A helical minibinder against a fungal xyloglucanase

The starting design is a 74-residue minibinder with three helices. It rests its second helix, third helix and C-terminal tail against its target, xyloglucan-specific endo-beta-1,4-glucanase A from Emericella nidulans.

Target sequence: ATITRRADFCGQWDTATAGNFIVYNNLWGQDNADSGSQCTGVDSANGNSVSWHTTWSWSGGSSSVKSYANAAYQFTATQLSSLSSIPSTWEWQYSTTDVVANVAYDLFTSSSIGGDSEYEIMIWLAALGGAGPISSTGSSIATVTLGGVTWNLYSGPNGSMQVYSFVASSTTESFSADLMDFINYLVENQGLSNSQYLTHVQAGTEPFTGSDATLTVSSYSVSVS

Starting binder: MNFLELYADYSSRPGLTESQKRTLETFLGMYYEIFRDYAEAGGGAEALEEYNDRMQQLKLQMKDFMDRRQRRYQ

Folding the sequences together gives this model.
């Protein structure tokens, strides 16, 4: 087992390798803020499991995302029609709910490996403080039960990408499911082609605003087969 | 596609804000840092593997930025 314990990293593009994950600070939207900072750290890792945390403060730009600190599972891009399962477990806690943020998986697909992303699939375990997903209409397009949780499904564009977001009807701090069920739902009901390649599987948090907030991921596991 | 080709493609896309252009320039700076570290290591298979790994990761970070740059939430 590989256990990596390092000092927190605070640089916009800083990362740490942890088992079969890369953990990213990923302050891609920091210029949207009037002020703030974020530091991320790995607490432990073993193959397909990782525990980690991120502590942040962000002010201003209330409708704009500041970052997506995440654990990104490293795997070879695989065509959806060839995938069997994506079993995953995620145990997390925020130090405060007086924030505007989500806690979400973020998956990407493309028709050509290395090309532009074409679909983004998000699975929101929490929508804190009124955070809402990308939506063409402002309303959900379906309600569906997957993984023992009821989800409101939203759809909308982000640039040239089609984004689907499953938002849990209530905050879900302990989650276990096969993520292929979400992909299969979209293939069967929303026109996602199973000829697409799954290229990214990420799990993390998108903050909008808040002060001195820590997401602690006590356990996140995932594999792709 | 190597890093410089990808950078040229992304930096030529319409609709980039000044902040987004500066972010792409930051990625270009990181590219030069990775190249300099490789040159200072004096070659060899281990140094080349490190270079290739860091370069692949940098390309993925730049791609992720481009995927997210227009994202707007309520």
């Amino acid at each position: 087992a590989t256990i990596t314990r390092r000092a927190d990293f605070c640089g916009q593009w800083d990362t740490a390798t942890a088992g079969n994950f890369i953990v990213y600070n990923n302050l891609w939207g920091q210029d949207n803020a009037d002020s703030g900072s974020q530091c991320t750290g790995v607490d432990s890792a073993n193959g397909n499991s990782v525990s980690w945390h991120t502590t942040w403060s962000w002010s201003g730009g209330s409708s704009s995302v500041k970052s997506y600190a995440n654990a990104a599972y490293q795997f070879t891009a695989t065509q959806l029609s060839s995938l069997s399962s994506i079993p995953s477990t995620w145990e997390w806690q925020y130090s405060t709910t007086d924030v505007v943020a989500n806690v979400a998986y973020d998956l990407f697909t493309s028709s050509s490996i290395g090309g532009d992303s074409e679909y983004e699939i998000m699975i929101w375990l929490a929508a804190l403080g009124g955070a809402g997903p990308i939506s063409s209409t402002g309303s959900s397009i379906a309600t569906v039960t997957l993984g023992g949780v009821t989800w409101n499904l939203y759809s909308g564009p982000n640039g040239s990408m089609q984004v689907y977001s499953f938002v849990a009807s209530s905050t879900t701090e302990s989650f276990s499911a096969d993520l292929m069920d979400f992909i299969n739902y979209l293939v069967e009901n929303q026109g996602l082609s199973n000829s697409q390649y799954l290229t990214h599987v990420q799990a993390g948090t998108e903050p909008f605003t808040g002060s001195d907030a820590t997401l602690t991921v006590s356990s996140y596991s995932v594999s792709v087969s | 596609m190597n890093f410089l080709e990808l950078y040229a493609d992304y930096s030529s896309r319409p609709g980039l804000t000044e902040s987004q252009k500066r972010t792409l320039e930051t990625f270009l700076g990181m590219y030069y840092e990775i190249f300099r570290d490789y040159a200072e290591a004096g070659g060899g298979a281990e140094a080349l593997e490190e270079y290739n790994d860091r370069m692949q990761q940098l390309k993925l970070q730049m791609k992720d930025f481009m995927d997210r740059r227009q994202r707007r939430y309520q």

On helix 2, binder Thr23, Phe27 and Met30 gather around target Trp13. Helix 3 makes a run of hydrogen bonds and leads into binder Arg68 and Arg71, which pair with an acidic patch formed by target Asp106, Glu120 and Glu206. In the tail, binder Tyr73 lies among hydrophobic side chains.

All structures and binding effects here are computed predictions, not measurements. Each trial mutates the working design, meaning the best variant so far, and is compared with it.

What does Ser19Glu+Tyr73Arg do? Result: a predicted loss. On helix 2, binder Ser19 hydrogen-bonds to target Asp31, whereas glutamate puts one negative charge beside another. Binder Tyr73 nestles against target Val65, Trp124, Ile134 and Phe208 and hydrogen-bonds to Glu206, but arginine finds no steady partner there. Either the repulsion or the missing aromatic ring could be responsible.

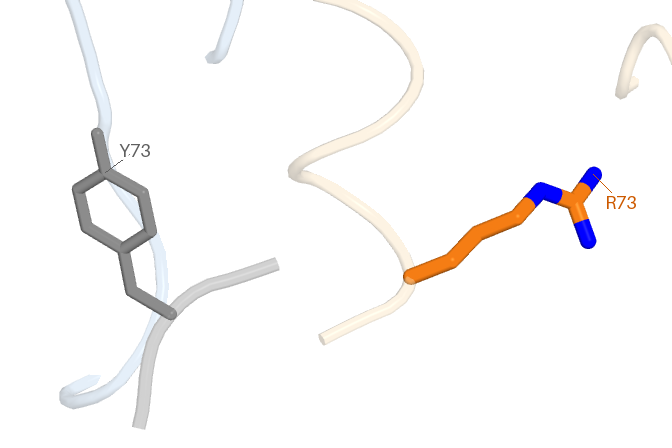
Tyr73Arg with the old binder laid onto the new pose, the old side chain gray and the new orange; target residues are blue in close-ups, though none is near enough here. The close-ups each come from a single predicted structure, whose polar contacts are dashed; the description keeps to bonds found in a majority of the models.

How does Phe27Tyr+Gln57Met fare? Result: the modelled interface deteriorates sharply. In the working design, binder Phe27 leans on target Trp13, while Gln57 on helix 3 hydrogen-bonds to target Thr15 and touches Ile22. The mutations add a hydroxyl to the ring and remove the amide, but the variant cannot be placed reliably, so its contacts offer no explanation.

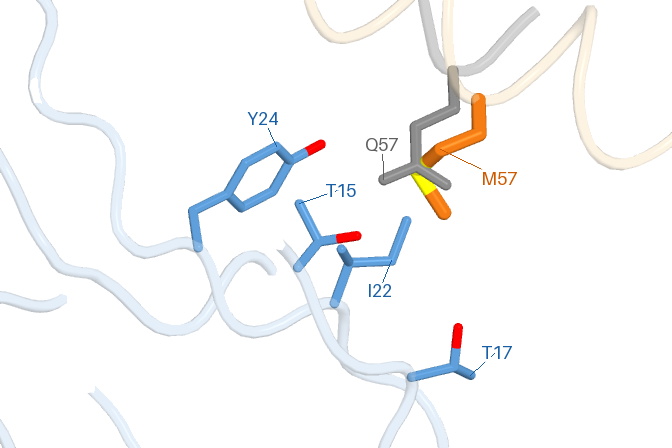
Gln57Met with target Thr15, Thr17, Ile22 and Tyr24.

What about Asp64Thr+Tyr73Asn? Result: a large predicted loss. On helix 3, binder position 64 trades a hydrogen bond to target Asn26 for contact with Trp28. Binder Asn73 gives up tyrosine's hydrophobic contacts and bonds to the backbone of target Ser135, and the pose shifts. A small amide seems a poor substitute for the ring, although both mutations may contribute.

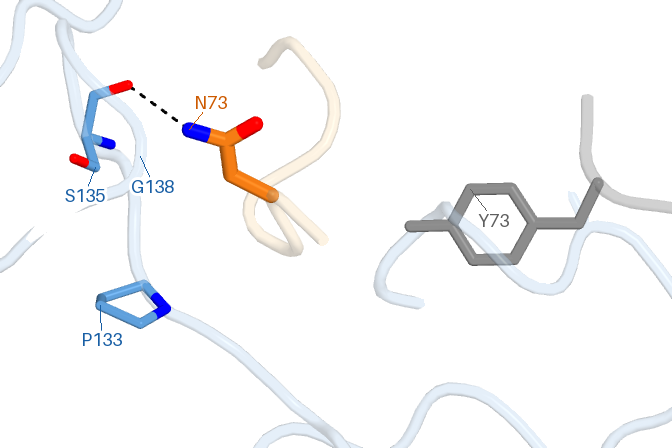
Tyr73Asn with target Pro133, Ser135 and Gly138, the old binder laid onto the new pose.

What follows from Gln57Tyr+Arg68Gln? Result: this variant is expected to be a weaker binder. It adopts a different pose, with binder Tyr57 reaching target Tyr24, Asn26, Asn70 and Gln202. Binder Arg68 normally lies against target Trp28 and Tyr68 and forms salt bridges with Asp106 and Glu206; glutamine only hydrogen-bonds to target Asn32. Losing that charge plausibly removes an anchor, though the bulky tyrosine could also move the binder.

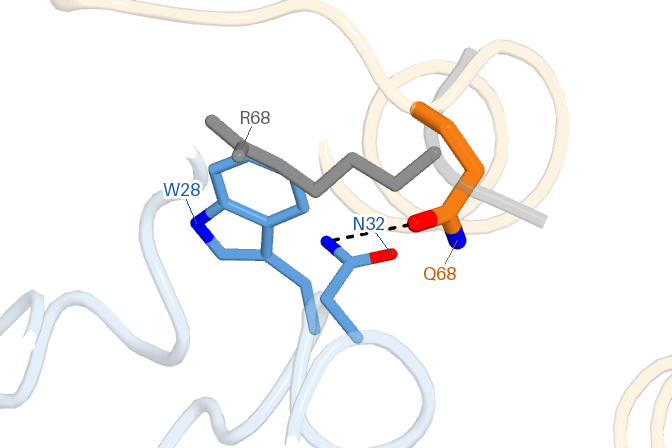
Arg68Gln with target Trp28 and Asn32, the old binder laid onto the new pose.

Does Tyr38Phe+Lys59Met make a difference? Result: a slight predicted gain, and both mutations enter the working design. Binder position 38 on helix 2 loses a hydroxyl, and position 59 on helix 3 loses a charge. Neither has a steady target contact before or after, so the contacts do not explain the gain.

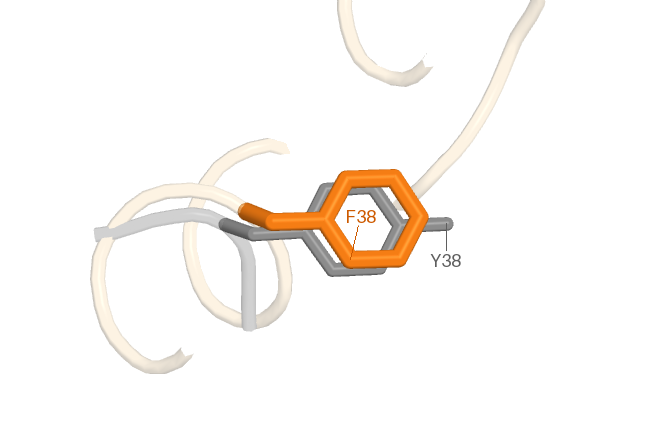
Tyr38Phe, with no target residue near enough to draw.

What is the effect of Ser12Asn+Gln74Arg? Result: the pair is predicted to be harmful. Binder position 12, on helix 1, stays out of contact. The binder's terminal Gln74 only grazes target Gly132, while arginine reaches target Trp124 and Phe208 and forms a salt bridge with Glu206. Meanwhile, binder Arg71 loses contact with target Trp28, and binder Gln57 with target Ile22. Such losses may outweigh an attractive new salt bridge.

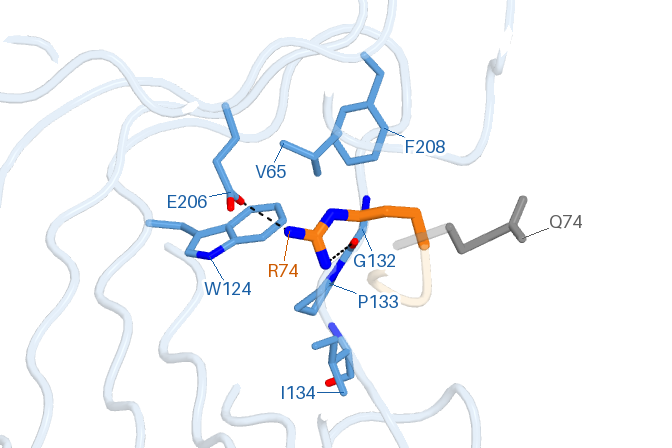
Gln74Arg with target residues including Trp124, Gly132, Glu206 and Phe208.

How does Gln56Tyr+Leu60Glu compare? Result: the modelled interface improves, and both mutations are carried forward. These helix 3 positions previously offered little, with binder Leu60 just brushing target His200. Now binder Tyr56 hydrogen-bonds to target Gln74, and binder Glu60 to target His200. Polar groups that reach polar partners are a likely explanation, though the credit cannot be divided.

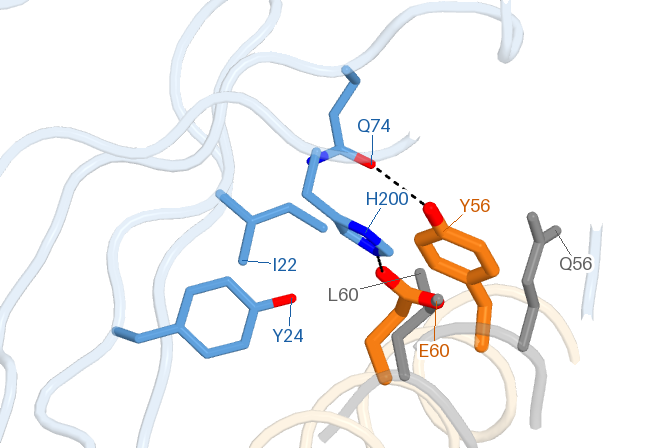
Gln56Tyr+Leu60Glu with target Ile22, Tyr24, Gln74 and His200.

What happens with Arg69Ile+Arg71Ser? Result: a slight predicted loss. Binder Ile69, at the end of helix 3, makes fuller contact with target Trp28 than arginine did. Binder Ser71, short and neutral, gives up the salt bridges to target Glu120 and Glu206 and only skims Gly159. Lost charge pairing is the likelier cost, perhaps cushioned by new hydrogen bonds from binder Gln70 to target Gly159 and Ser160.

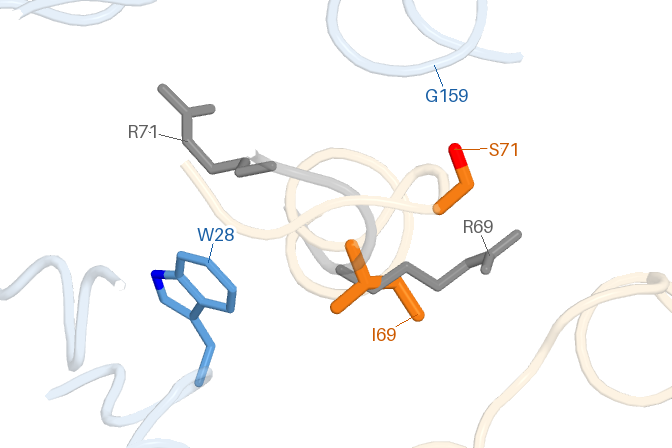
Arg69Ile+Arg71Ser with target Trp28 and Gly159, the old binder laid onto the new pose.

And Tyr56Arg+Gln61Asp? Result: the variant is expected to bind more weakly. Binder Arg56 loses the bond to target Gln74. On helix 3, binder Gln61 hydrogen-bonds to the backbone of target Trp13 and lies against Trp13 and Tyr24, whereas aspartate hardly reaches either. Its shorter side chain, lacking a hydrogen-bond donor, probably suits this aromatic spot poorly.

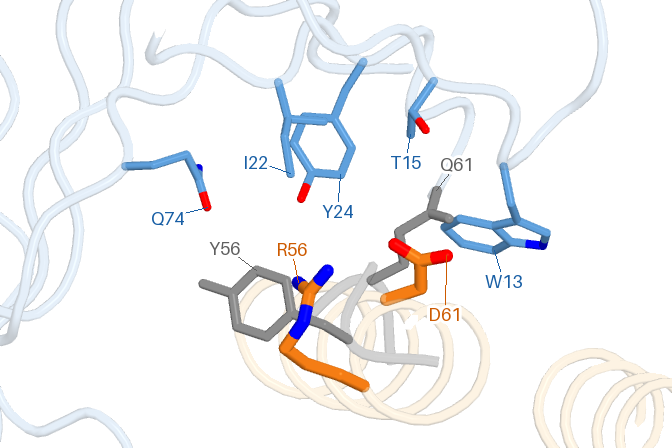
Tyr56Arg+Gln61Asp with target Trp13, Thr15, Ile22, Tyr24 and Gln74.

What does Glu60Gln+Asp67Asn change? Result: the pair is predicted to be harmless, with no clear gain, so the working design stays. Binder Gln60 still bonds to target His200. Binder Asn67, also on helix 3, retains aspartate's contacts with target Phe108, Ser117, Asn158 and Met161. Hydrogen bonding and shape appear to matter more than negative charge at these positions.

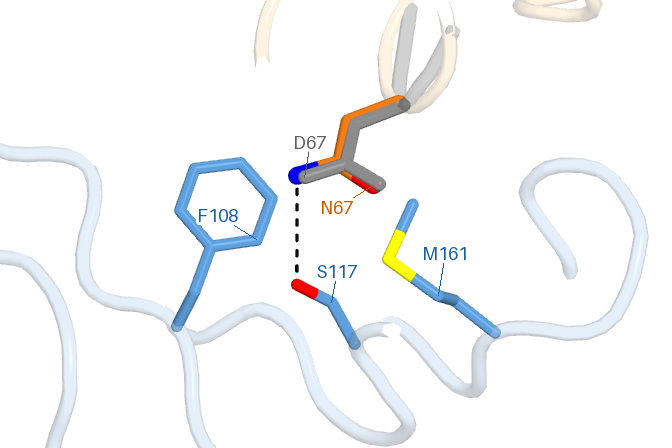
Asp67Asn with target Phe108, Ser117 and Met161.

How does the design respond to Ser19His+Glu60Leu? Result: the modelled interface deteriorates greatly. Binder His19 keeps a hydrogen bond to target Asp31, but binder Leu60 cannot make one to target His200. The bonds from binder Tyr56 to target Gln74 and from binder Gln57 to target Thr15 also disappear. This fits a preference for polarity at position 60, although histidine's bulk at 19 may share the blame.

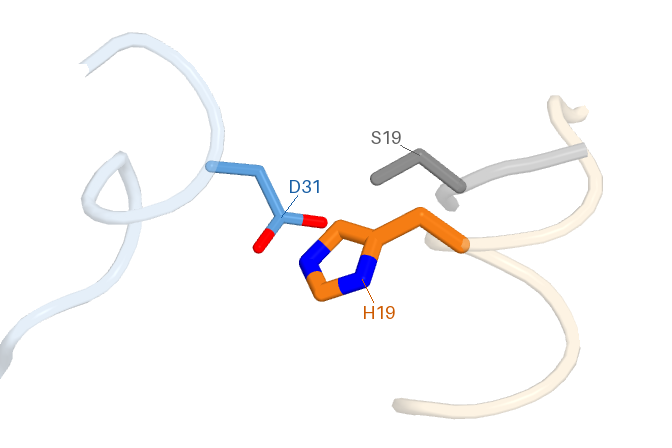
Ser19His with target Asp31.

What comes of Leu48Gln+Tyr56Arg? Result: it is predicted to be slightly harmful. Binder position 48, on helix 3, has no steady target contact either way, and Arg56 again fails to replace tyrosine's bond to target Gln74. Since Tyr56Arg+Gln61Asp fares worse, Gln61Asp probably carries a cost of its own.

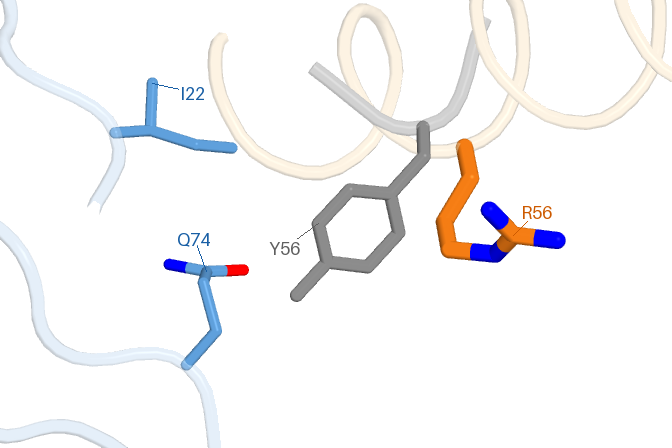
Tyr56Arg with target Ile22 and Gln74.

Where does Lys63Asn+Arg71His lead? Result: a predicted loss. On helix 3, binder Lys63 reaches target His200 and the backbone of Gly115, while asparagine holds neither. Binder His71 turns to target Ser63 and Ser64, abandoning the salt bridges to Glu120 and Glu206. Shorter and mostly uncharged, histidine is probably a poor match for the acidic patch.

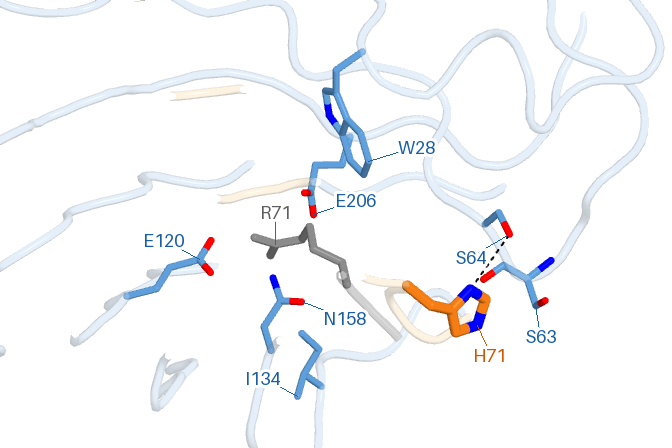
Arg71His with target residues including Ser63, Ser64, Glu120 and Glu206.

Does Lys63Arg+Asp67Asn alter the prediction? Result: the modelled interface is about as good as before, and the mutations are not kept. Binder Asn67 again preserves aspartate's contacts. Binder Arg63 loses lysine's contacts and only grazes target Gly114, suggesting that those contacts contribute little.

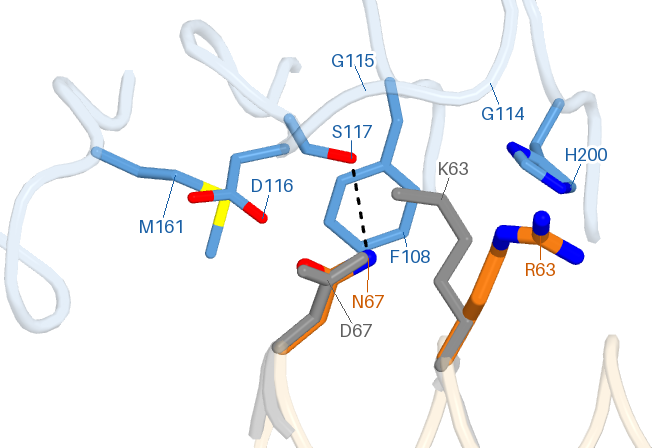
Lys63Arg+Asp67Asn with target residues including Phe108, Gly114, Gly115, Ser117 and His200.

What about Asp53Ile+Arg69Ile? Result: no clear predicted gain or loss, and the working design stands. On helix 3, binder position 53 remains out of contact, and position 69 only brushes target Trp28 with either side chain. Tolerance of Ile69 here points toward Arg71Ser as the source of the earlier slight loss.

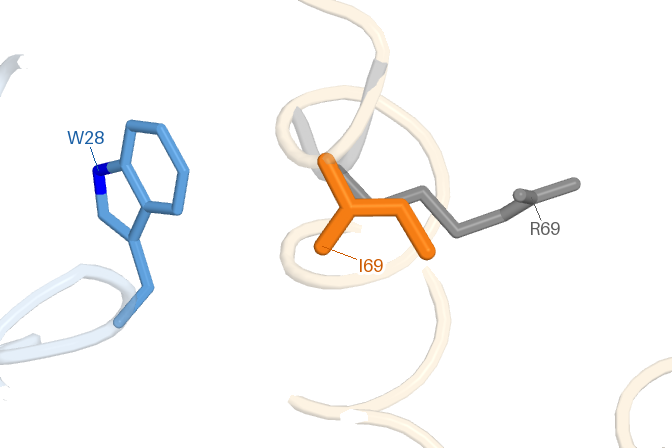
Arg69Ile with target Trp28.

How does Lys63Asn+Gln74His fare? Result: it is predicted to be harmless but no better, and is not adopted. Binder Asn63 again has no steady partner, while binder His74 touches target Ser63 and makes a backbone hydrogen bond with Gly132. Unless these contacts mask a cost, Arg71His is the likelier cause of the loss with Lys63Asn+Arg71His.

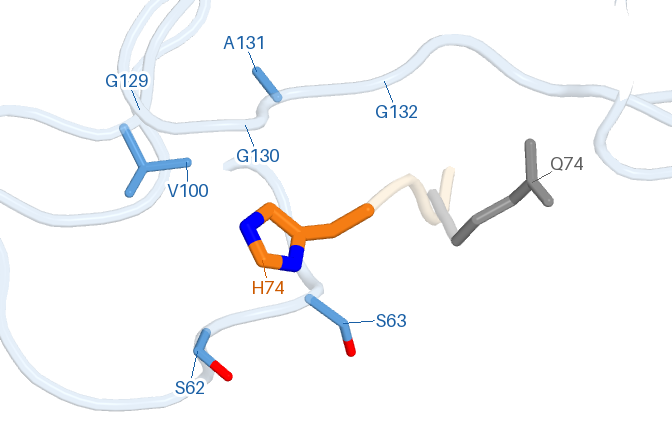
Gln74His with target residues including Ser63 and Gly132, the old binder laid onto the new pose.

What does Thr23Tyr+Phe27Trp do? Result: the modelled interface deteriorates. Both larger helix 2 residues still touch target Trp13, and binder Tyr23 adds hydrogen bonds to target Gln12 and Asp31. However, the pose shifts: target Asp116 loses its salt bridge with binder Arg13 and ends up near the like charge of binder Asp67. The extra bulk may fit only at the expense of contacts elsewhere.

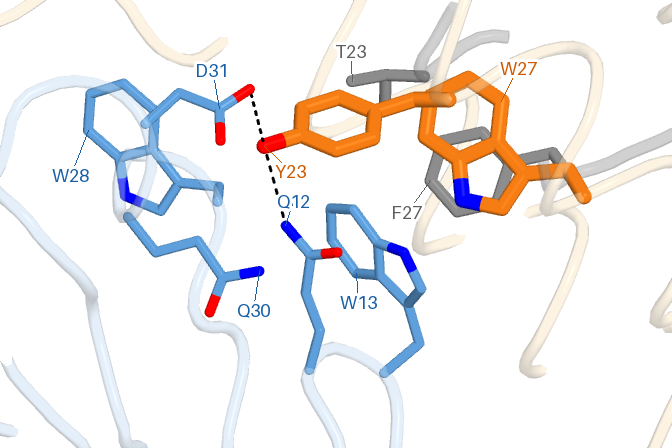
Thr23Tyr+Phe27Trp with target Gln12, Trp13, Trp28, Gln30 and Asp31.

What happens with Gly29Asp+Gln57Ile? Result: the variant is expected to be a stronger binder and becomes the working design. Binder Ile57 gives up hydrogen bonds to target Thr15 and Thr17 but stays against Ile22, a neighbor that may suit a nonpolar side chain better. Binder position 29 has no steady target contact, though replacing glycine could stabilize helix 2. Either mutation might supply the gain.

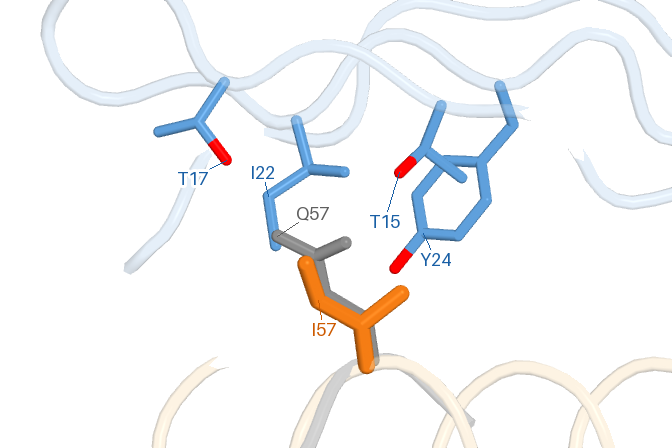
Gln57Ile with target Thr15, Thr17, Ile22 and Tyr24.

How does Ile57Val+Gln74Arg compare? Result: predicted binding is essentially unchanged, and the working design stays. Binder Val57 rests on target Thr15 in place of Ile22. Binder Arg74 bonds to the backbone of target Pro133, which glutamine only skimmed, instead of reaching Glu206 as it did earlier. The terminal arginine's effect seems to depend on its context.

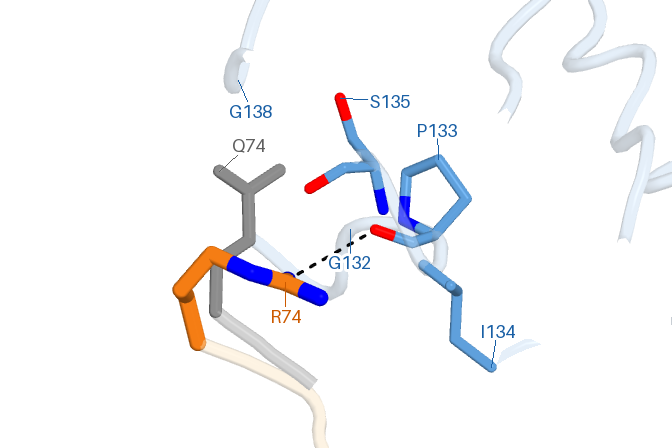
Gln74Arg with target Gly132, Pro133, Ile134, Ser135 and Gly138.

The best design overall carries Gly29Asp+Tyr38Phe+Gln56Tyr+Gln57Ile+Lys59Met+Leu60Glu. It is expected to be a far stronger binder than the start, and its interface is modelled with confidence.

Final binder: MNFLELYADYSSRPGLTESQKRTLETFLDMYYEIFRDFAEAGGGAEALEEYNDRMYILMEQMKDFMDRRQRRYQ

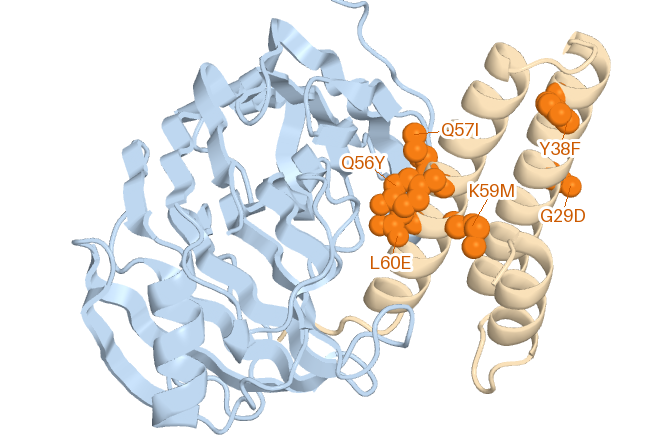
The whole final complex, target pale blue and binder pale orange, with side chains that differ from the start as orange spheres.

The predictions favor a binder that meets the target's acidic patch with arginines at positions 68 and 71, and the hydrophobic patch around target Trp124 and Phe208 with tyrosine at 73. Every variant replacing one of these fares worse, though always alongside another mutation. Around target Trp13, the favored binder residues are Thr23, Phe27, Met30 and Gln61.

Along binder helix 3, the predictions favor tyrosine at 56, a branched nonpolar residue at 57, glutamate or glutamine at 60, aspartate at 64, and aspartate or asparagine at 67. Binder positions 63 and 69 appear more forgiving. The changes to avoid, as far as paired mutations can show, are an acid beside target Asp31, extra bulk against target Trp13, leucine facing target His200, and shorter side chains that no longer reach their partners at binder positions 61, 68 and 71.